Designing a minibinder for a YopX domain protein

The target is a YopX protein domain-containing protein from Bacillaceae.

Target sequence: MTNYWAMKTFKDWAEEFITRKEIGLDEEGVDADYLGYDKSSLPLDNTRILRRFDQFCKWASVGDYVLVGTGQTTKFNAKLVGVITGDYHFDASRQSYRHIRKIEVLKVYDEPVEIEKWGQIQRIELVGHQDFIETLIEC

Starting binder sequence: MLTNEEFDILIYSLQDIKDKILIDVVEENGDGEEYEVDDYDYFSDDVLEIVEVIYNIIDILMELKRQ

Structure prediction before any mutation:
């Protein structure tokens, strides 16, 4: 079953995603391959950060769709739609984000598309509105 | 066990409720406030507790739907 994900990121990271054909995350305290951590040894007491990395590294599968946007929690400005093509990996040499999934970029919005009535505080979350995302791809 | 349609109705309804909760808070505070992506400190603990429960339920429903 194919899942649909929505990511919110910084404007400069979204441009880097397009250029490098990837998506990424970073977090202080998660300084190595996330799947290799013993979770009891992570310096994080924050279940929100653990959920974020579980979703990005484990639950998002190759073949899943991702809608990437920017903006505040209630202002989602869609920038790209992609398909995840690569397994999660950590790249310590990166200056921006170090936790990476390769994607195929399906659509880039030269003018970001503002999505109304969207409330997203999580950096990545599952989307139950897959018909809506499919419509955005077709636009 | 629920049908795929029943799972979707529940998931969409919960997402709409979560969206409205977050939107209502931001509208009360005013459009000009700037907050970063994943800025949990912008929202009160009461709001975040409700939103986190909704996210957890959505995750469970999506997992059950996949079986």

All structures and outcomes here are computed by a model, and none has been tested in the laboratory.

1. What happens when the starting binder, the first template, receives I23D and L48Y? Prediction: The mutant is about level by the score, and the template stays. In helix 1, I23 packs against target T74 and K117, whereas aspartate only grazes T74. In helix 2, tyrosine rests on target I121, which L48 hardly reaches. A small loss and a small gain may cancel, or neither may matter much.

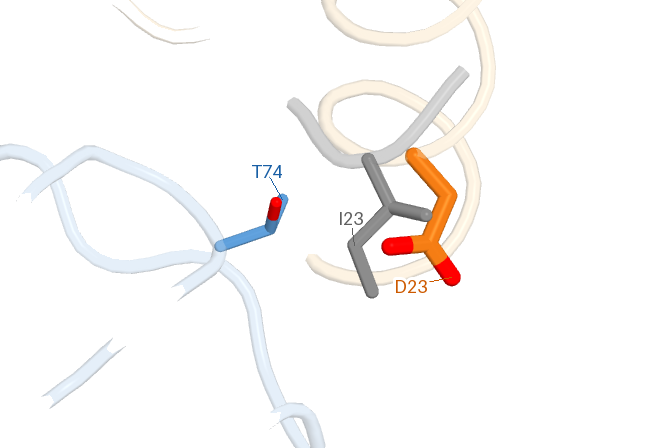
I23D near target T74, with the old binder overlaid on the new pose; the old side chain is gray, the new one orange and target residues blue. Each close-up shows one of several predicted models, with close polar atoms joined by dashes; only those that persist from model to model count as bonds in the text.

2. How does the binder respond to D39G and R66H? Prediction: It is far superior by the score and becomes the template. Loop residue D39 scarcely meets target I121, but glycine forms a backbone-to-backbone hydrogen bond with it, perhaps because its flexibility lets the loop settle closer. In helix 2, R66 only brushes target M1 and N3, while histidine packs against target W59, a suitable partner for a flat ring. Either mutation could account for the gain.

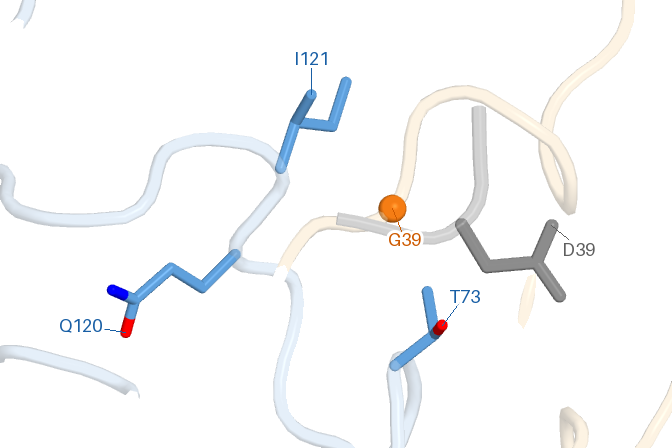
D39G with target T73, Q120 and I121, the old binder overlaid on the new pose.

3. What do the loop mutations Y35F and F43M do? Prediction: The mutant underperforms in silico and is set aside. Position 35 keeps its backbone hydrogen bond to target G71 but stops packing on target K11. F43 lies against target I121, whereas methionine leaves it and only skims target T73. Losing a rigid ring on this hydrophobic spot is a plausible cost, though the mutations are not tested apart.

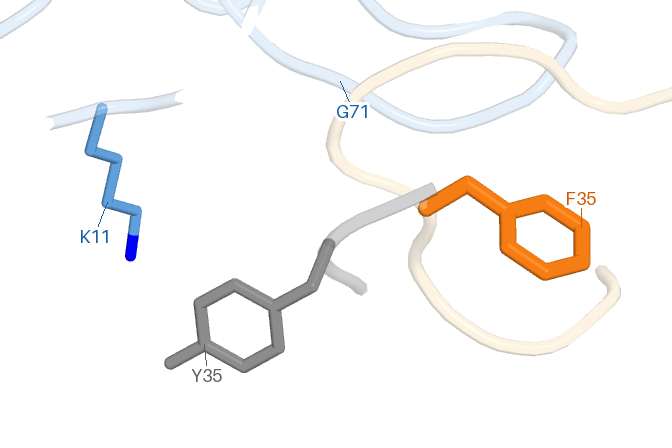
Y35F with target K11 and G71.

4. What is the effect of Y42W with M62I? Prediction: This is a poorer predicted binder than the template, which is kept. Loop residue Y42 packs on target T73 and T74, but the larger tryptophan makes only slight contact with T73. In helix 2, M62 spans target W5, W59 and L126, while isoleucine retains just W59. A shorter, branched side chain probably cannot cover that hydrophobic patch, although either loss could explain the result.

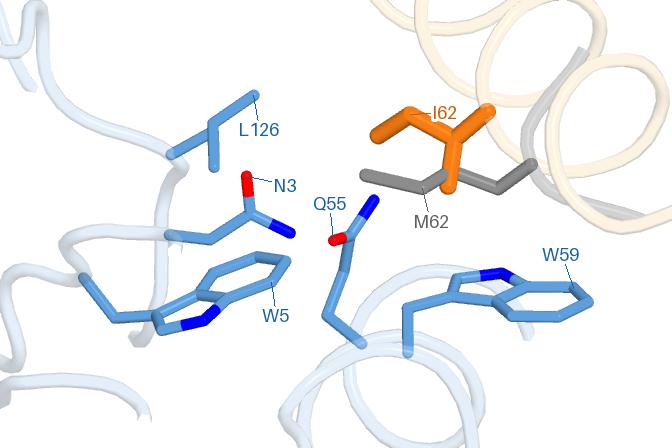
M62I with target N3, W5, Q55, W59 and L126.

5. How does Y12S fare? Prediction: The mutant is much less likely to bind, by the model, and is dropped. From helix 1, Y12 packs against target M1, L126 and G128 and hydrogen bonds to target N3 and Q130. Serine offers only a hydrogen bond to the G128 backbone. With no other mutation present, this points to tyrosine as an anchor, supplying both a broad ring and a polar tip at a useful distance.

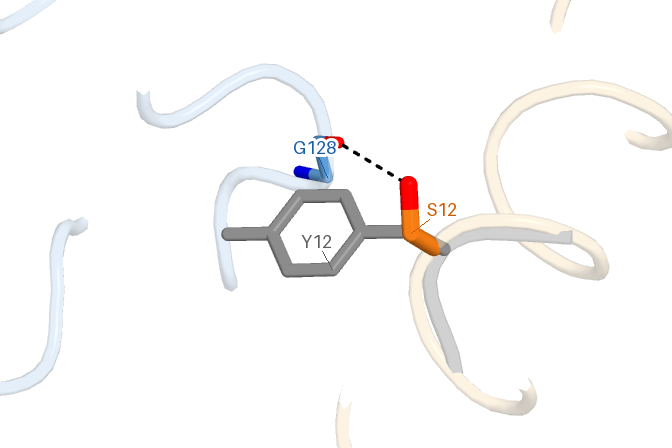
Y12S with target G128, the old binder overlaid on the new pose.

6. What follows from D31N and E63R? Prediction: The pair is computed to be roughly neutral, so the template is unchanged. Loop residue D31 has a salt bridge to target K75, which asparagine exchanges for a hydrogen bond to target T74 and packing on both. At position 63 in helix 2, arginine lies against target W59 as glutamate does. Neither negative charge appears essential, unless opposing effects cancel.

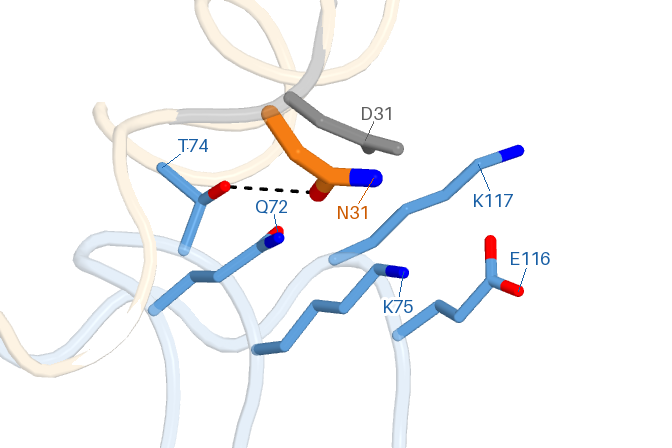
D31N with target Q72, T74, K75, E116 and K117.

7. How do E34Y and E63I compare with the template? Prediction: The mutant is inferior by the score and is not retained. Loop position 34 still packs on target Q72, and position 63 on target W59, so the direct contacts do not explain the decline. Elsewhere, binder G32 and Y42 lose their hold on target T74, which may reflect a shifted loop.

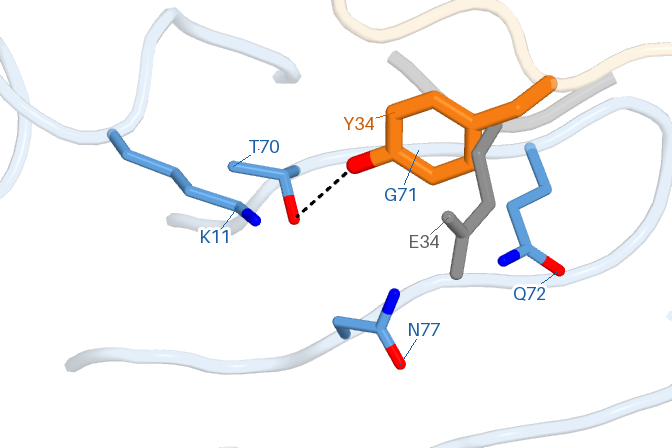
E34Y with target K11, T70, G71, Q72 and N77.

8. What comes of E27K and Y55R? Prediction: The combination is computed to be strongly unfavorable, and the template stands. In helix 1, E27 rests against target K117, while lysine finds no stable partner, possibly through charge repulsion. In helix 2, Y55 packs on target R51, I121, Q122 and E125 and hydrogen bonds to E125. Arginine gains a salt bridge to E125 and a hydrogen bond to Q122, but leaves I121. Binder E52 also loses its salt bridge to target R48. The new polar contacts apparently do not offset these losses.

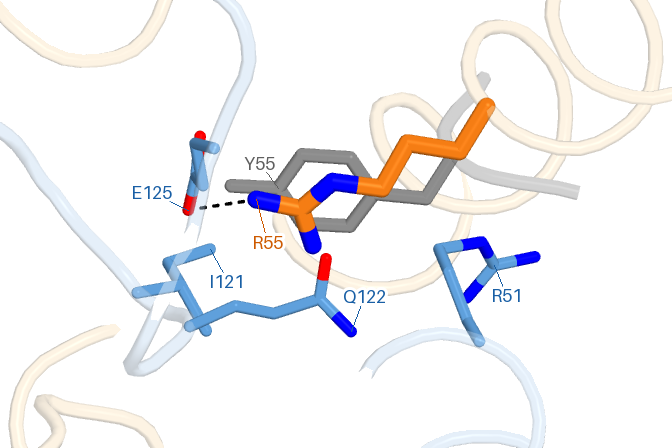
Y55R with target R51, I121, Q122 and E125.

9. What about Y12W together with E34N? Prediction: The mutant underperforms in silico and is discarded. Tryptophan gives up the packing and hydrogen bonds of Y12, remaining only faintly in touch with target Q130. Asparagine likewise loosens the contact of E34 with target Q72. Although E34N may contribute, this result and Y12S together suggest that the site suits the particular shape and hydroxyl of tyrosine, and that bulk alone is insufficient.

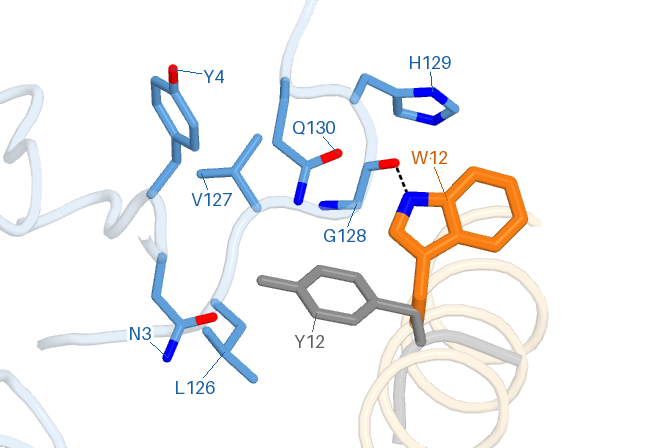
Y12W with target N3, Y4 and L126 through Q130.

10. How does the design fare with V26H and Y40D? Prediction: It is a far poorer predicted binder, and neither mutation is kept. In helix 1, V26 contacts target T74 and K117, but histidine holds only T74. Loop residue Y40 packs on target R48 and I121; aspartate forms a salt bridge with R48 but abandons I121. The neighboring backbone bond from binder G39 to I121 also disappears. The ring may help seat this loop in a way that charge pairing cannot, though V26H could share the blame.

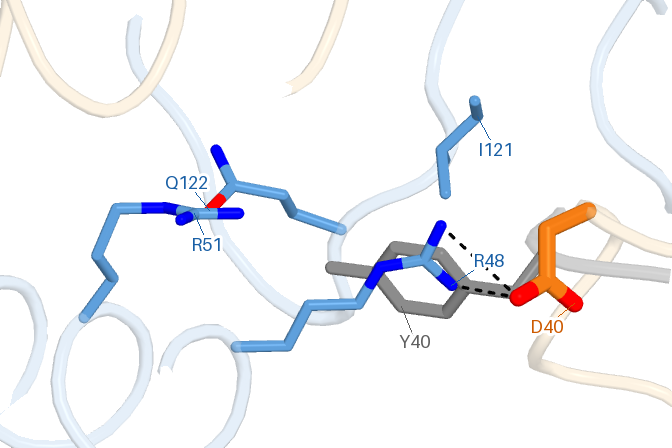
Y40D with target R48, R51, I121 and Q122.

11. What does L22F do in helix 1? Prediction: The mutant is less likely to bind, by the model, so leucine stays. L22 packs on target G119 and I121, and phenylalanine extends this to target T73 and T74. Meanwhile, binder Y12 loses target M1, binder V26 loses target K117, and the salt bridge from binder D31 to target K75 breaks. The larger ring may nudge the helix, gaining local contact at its neighbors' expense.

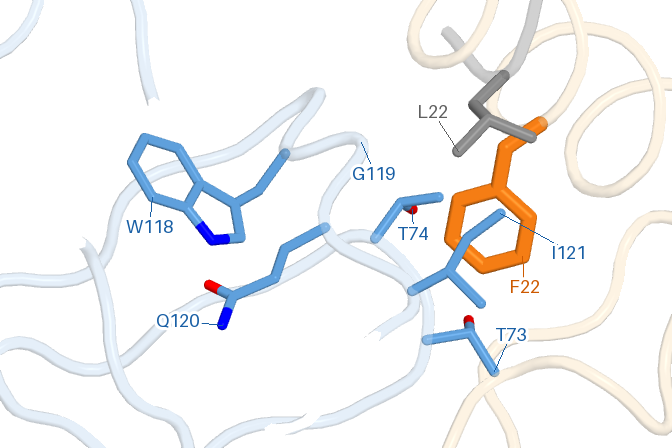
L22F with target T73, T74 and W118 through I121.

12. What results from the loop mutations Y35G and D38E? Prediction: The mutant outperforms the template in silico and replaces it. Glycine gives up the packing of Y35 on target K11 but preserves the backbone bond to target G71, so the ring seems dispensable here. D38 packs on target R123. Glutamate, one carbon longer, keeps that contact and adds a salt bridge to target R52 and a backbone hydrogen bond to target T73. Better reach toward this basic patch is a reasonable explanation, but added flexibility from glycine may also count.

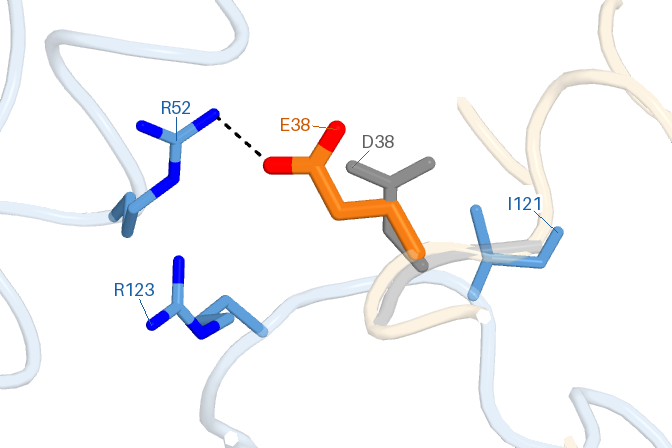
D38E with target R52, I121 and R123.

13. What is the outcome of I23G and G30D? Prediction: They are computed to be unfavorable and are not carried forward. I23 packs on target K117, while glycine makes no lasting contact. Loop position 30 stays marginal, with aspartate just brushing target Q72 and T74. Backbone bonds from binder Q15 to target L126 and from binder G35 to target G71 are lost. Since the mutant containing I23D holds level, the cause may lie in the backbone: glycine can destabilize a helix, and removing one can constrain a loop.

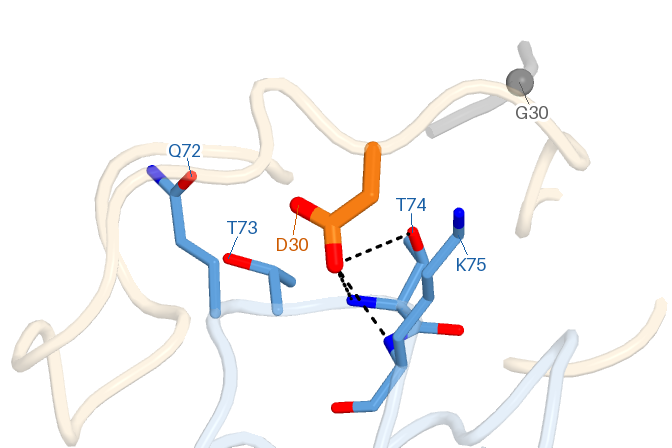
G30D with target Q72 through K75, the old binder overlaid on the new pose.

14. How does V37L affect the loop? Prediction: The mutant is a better predicted binder and becomes the template. Valine and leucine both pack on target K8, T9, F10 and R123, so the longer leucine may simply fill this site more snugly. Nearby, binder E34 gains packing on target G71, and binder E38 gains a hydrogen bond to the target R123 backbone, consistent with a better seated loop.

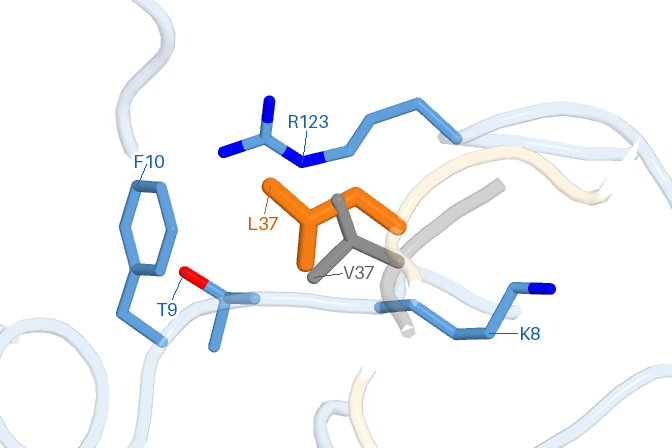
V37L with target K8, T9, F10 and R123.

15. What happens with E52R and N56D in helix 2? Prediction: The mutant is far inferior by the score, leaving the template in place. E52 forms salt bridges with target R48 and R51, whereas arginine keeps only a glancing contact with R51. Aspartate turns the hydrogen bond between N56 and target R51 into a salt bridge. Placing a positive charge opposite two arginines is the likelier problem, although N56D is never tested alone.

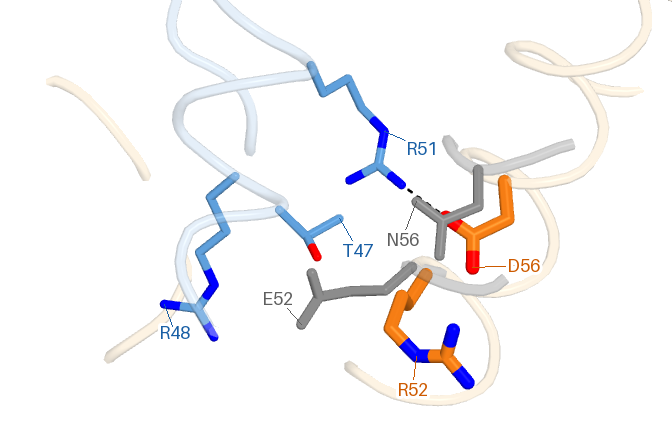
E52R and N56D with target T47, R48 and R51.

16. How does E38K perform? Prediction: It underperforms by a wide margin in silico and is rejected. E38 has a salt bridge to target R52, packs on target Q122 and R123, and hydrogen bonds to the R123 backbone. Lysine loses all of these and merely grazes target T73. Repulsion from the arginines is the likely reason, which fits the accommodation of both aspartate and glutamate here.

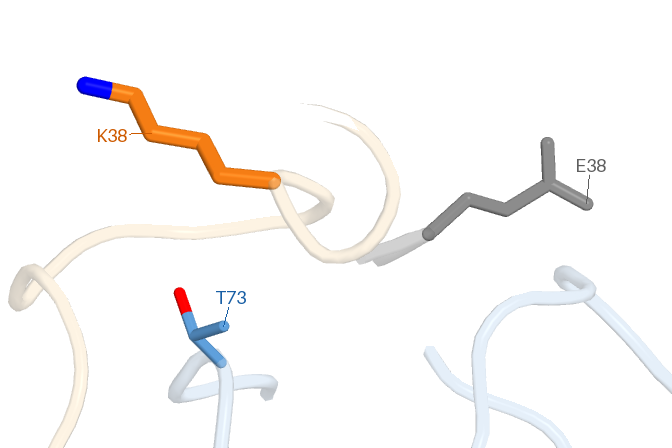
E38K with target T73, the old binder overlaid on the new pose.

The best design overall is mutant 14, carrying Y35G, V37L, D38E, D39G and R66H. It is far superior to the starting binder by the score, and its interface is predicted with confidence.

Final binder sequence: MLTNEEFDILIYSLQDIKDKILIDVVEENGDGEEGELEGYDYFSDDVLEIVEVIYNIIDILMELKHQ

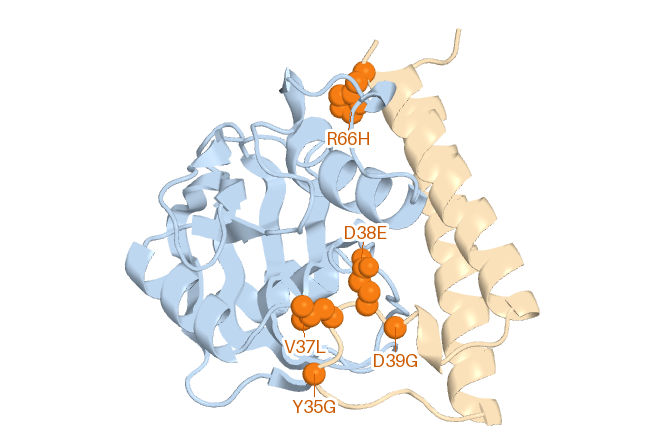
The final complex, with the target pale blue, the binder pale orange and side chains that differ from the start as orange spheres.

What does this target want from a binder? Single mutants give the clearest guidance. The predictions favor tyrosine at binder position 12, against target M1, N3 and L126; leucine over phenylalanine at 22; leucine over valine at 37, beside target F10; and an acidic residue at 38, facing target R52 and R123.

Less certainly, since the evidence comes from paired mutations, they favor glycines at binder positions 35 and 39, whose backbones bond to target G71 and I121, and aromatic rings at 40, 43 and 55 around target I121. They also favor glutamate at 52 opposite target R48 and R51, with methionine at 62 and histidine at 66 against target W59. In helix 1, binder Q15, K18 and D19 add hydrogen bonds to the target backbone, though their importance is untested.

The predictions argue against positive charges facing the target's arginines, against trading aromatic packing on target I121 for a salt bridge, and against extra bulk that disturbs neighboring contacts.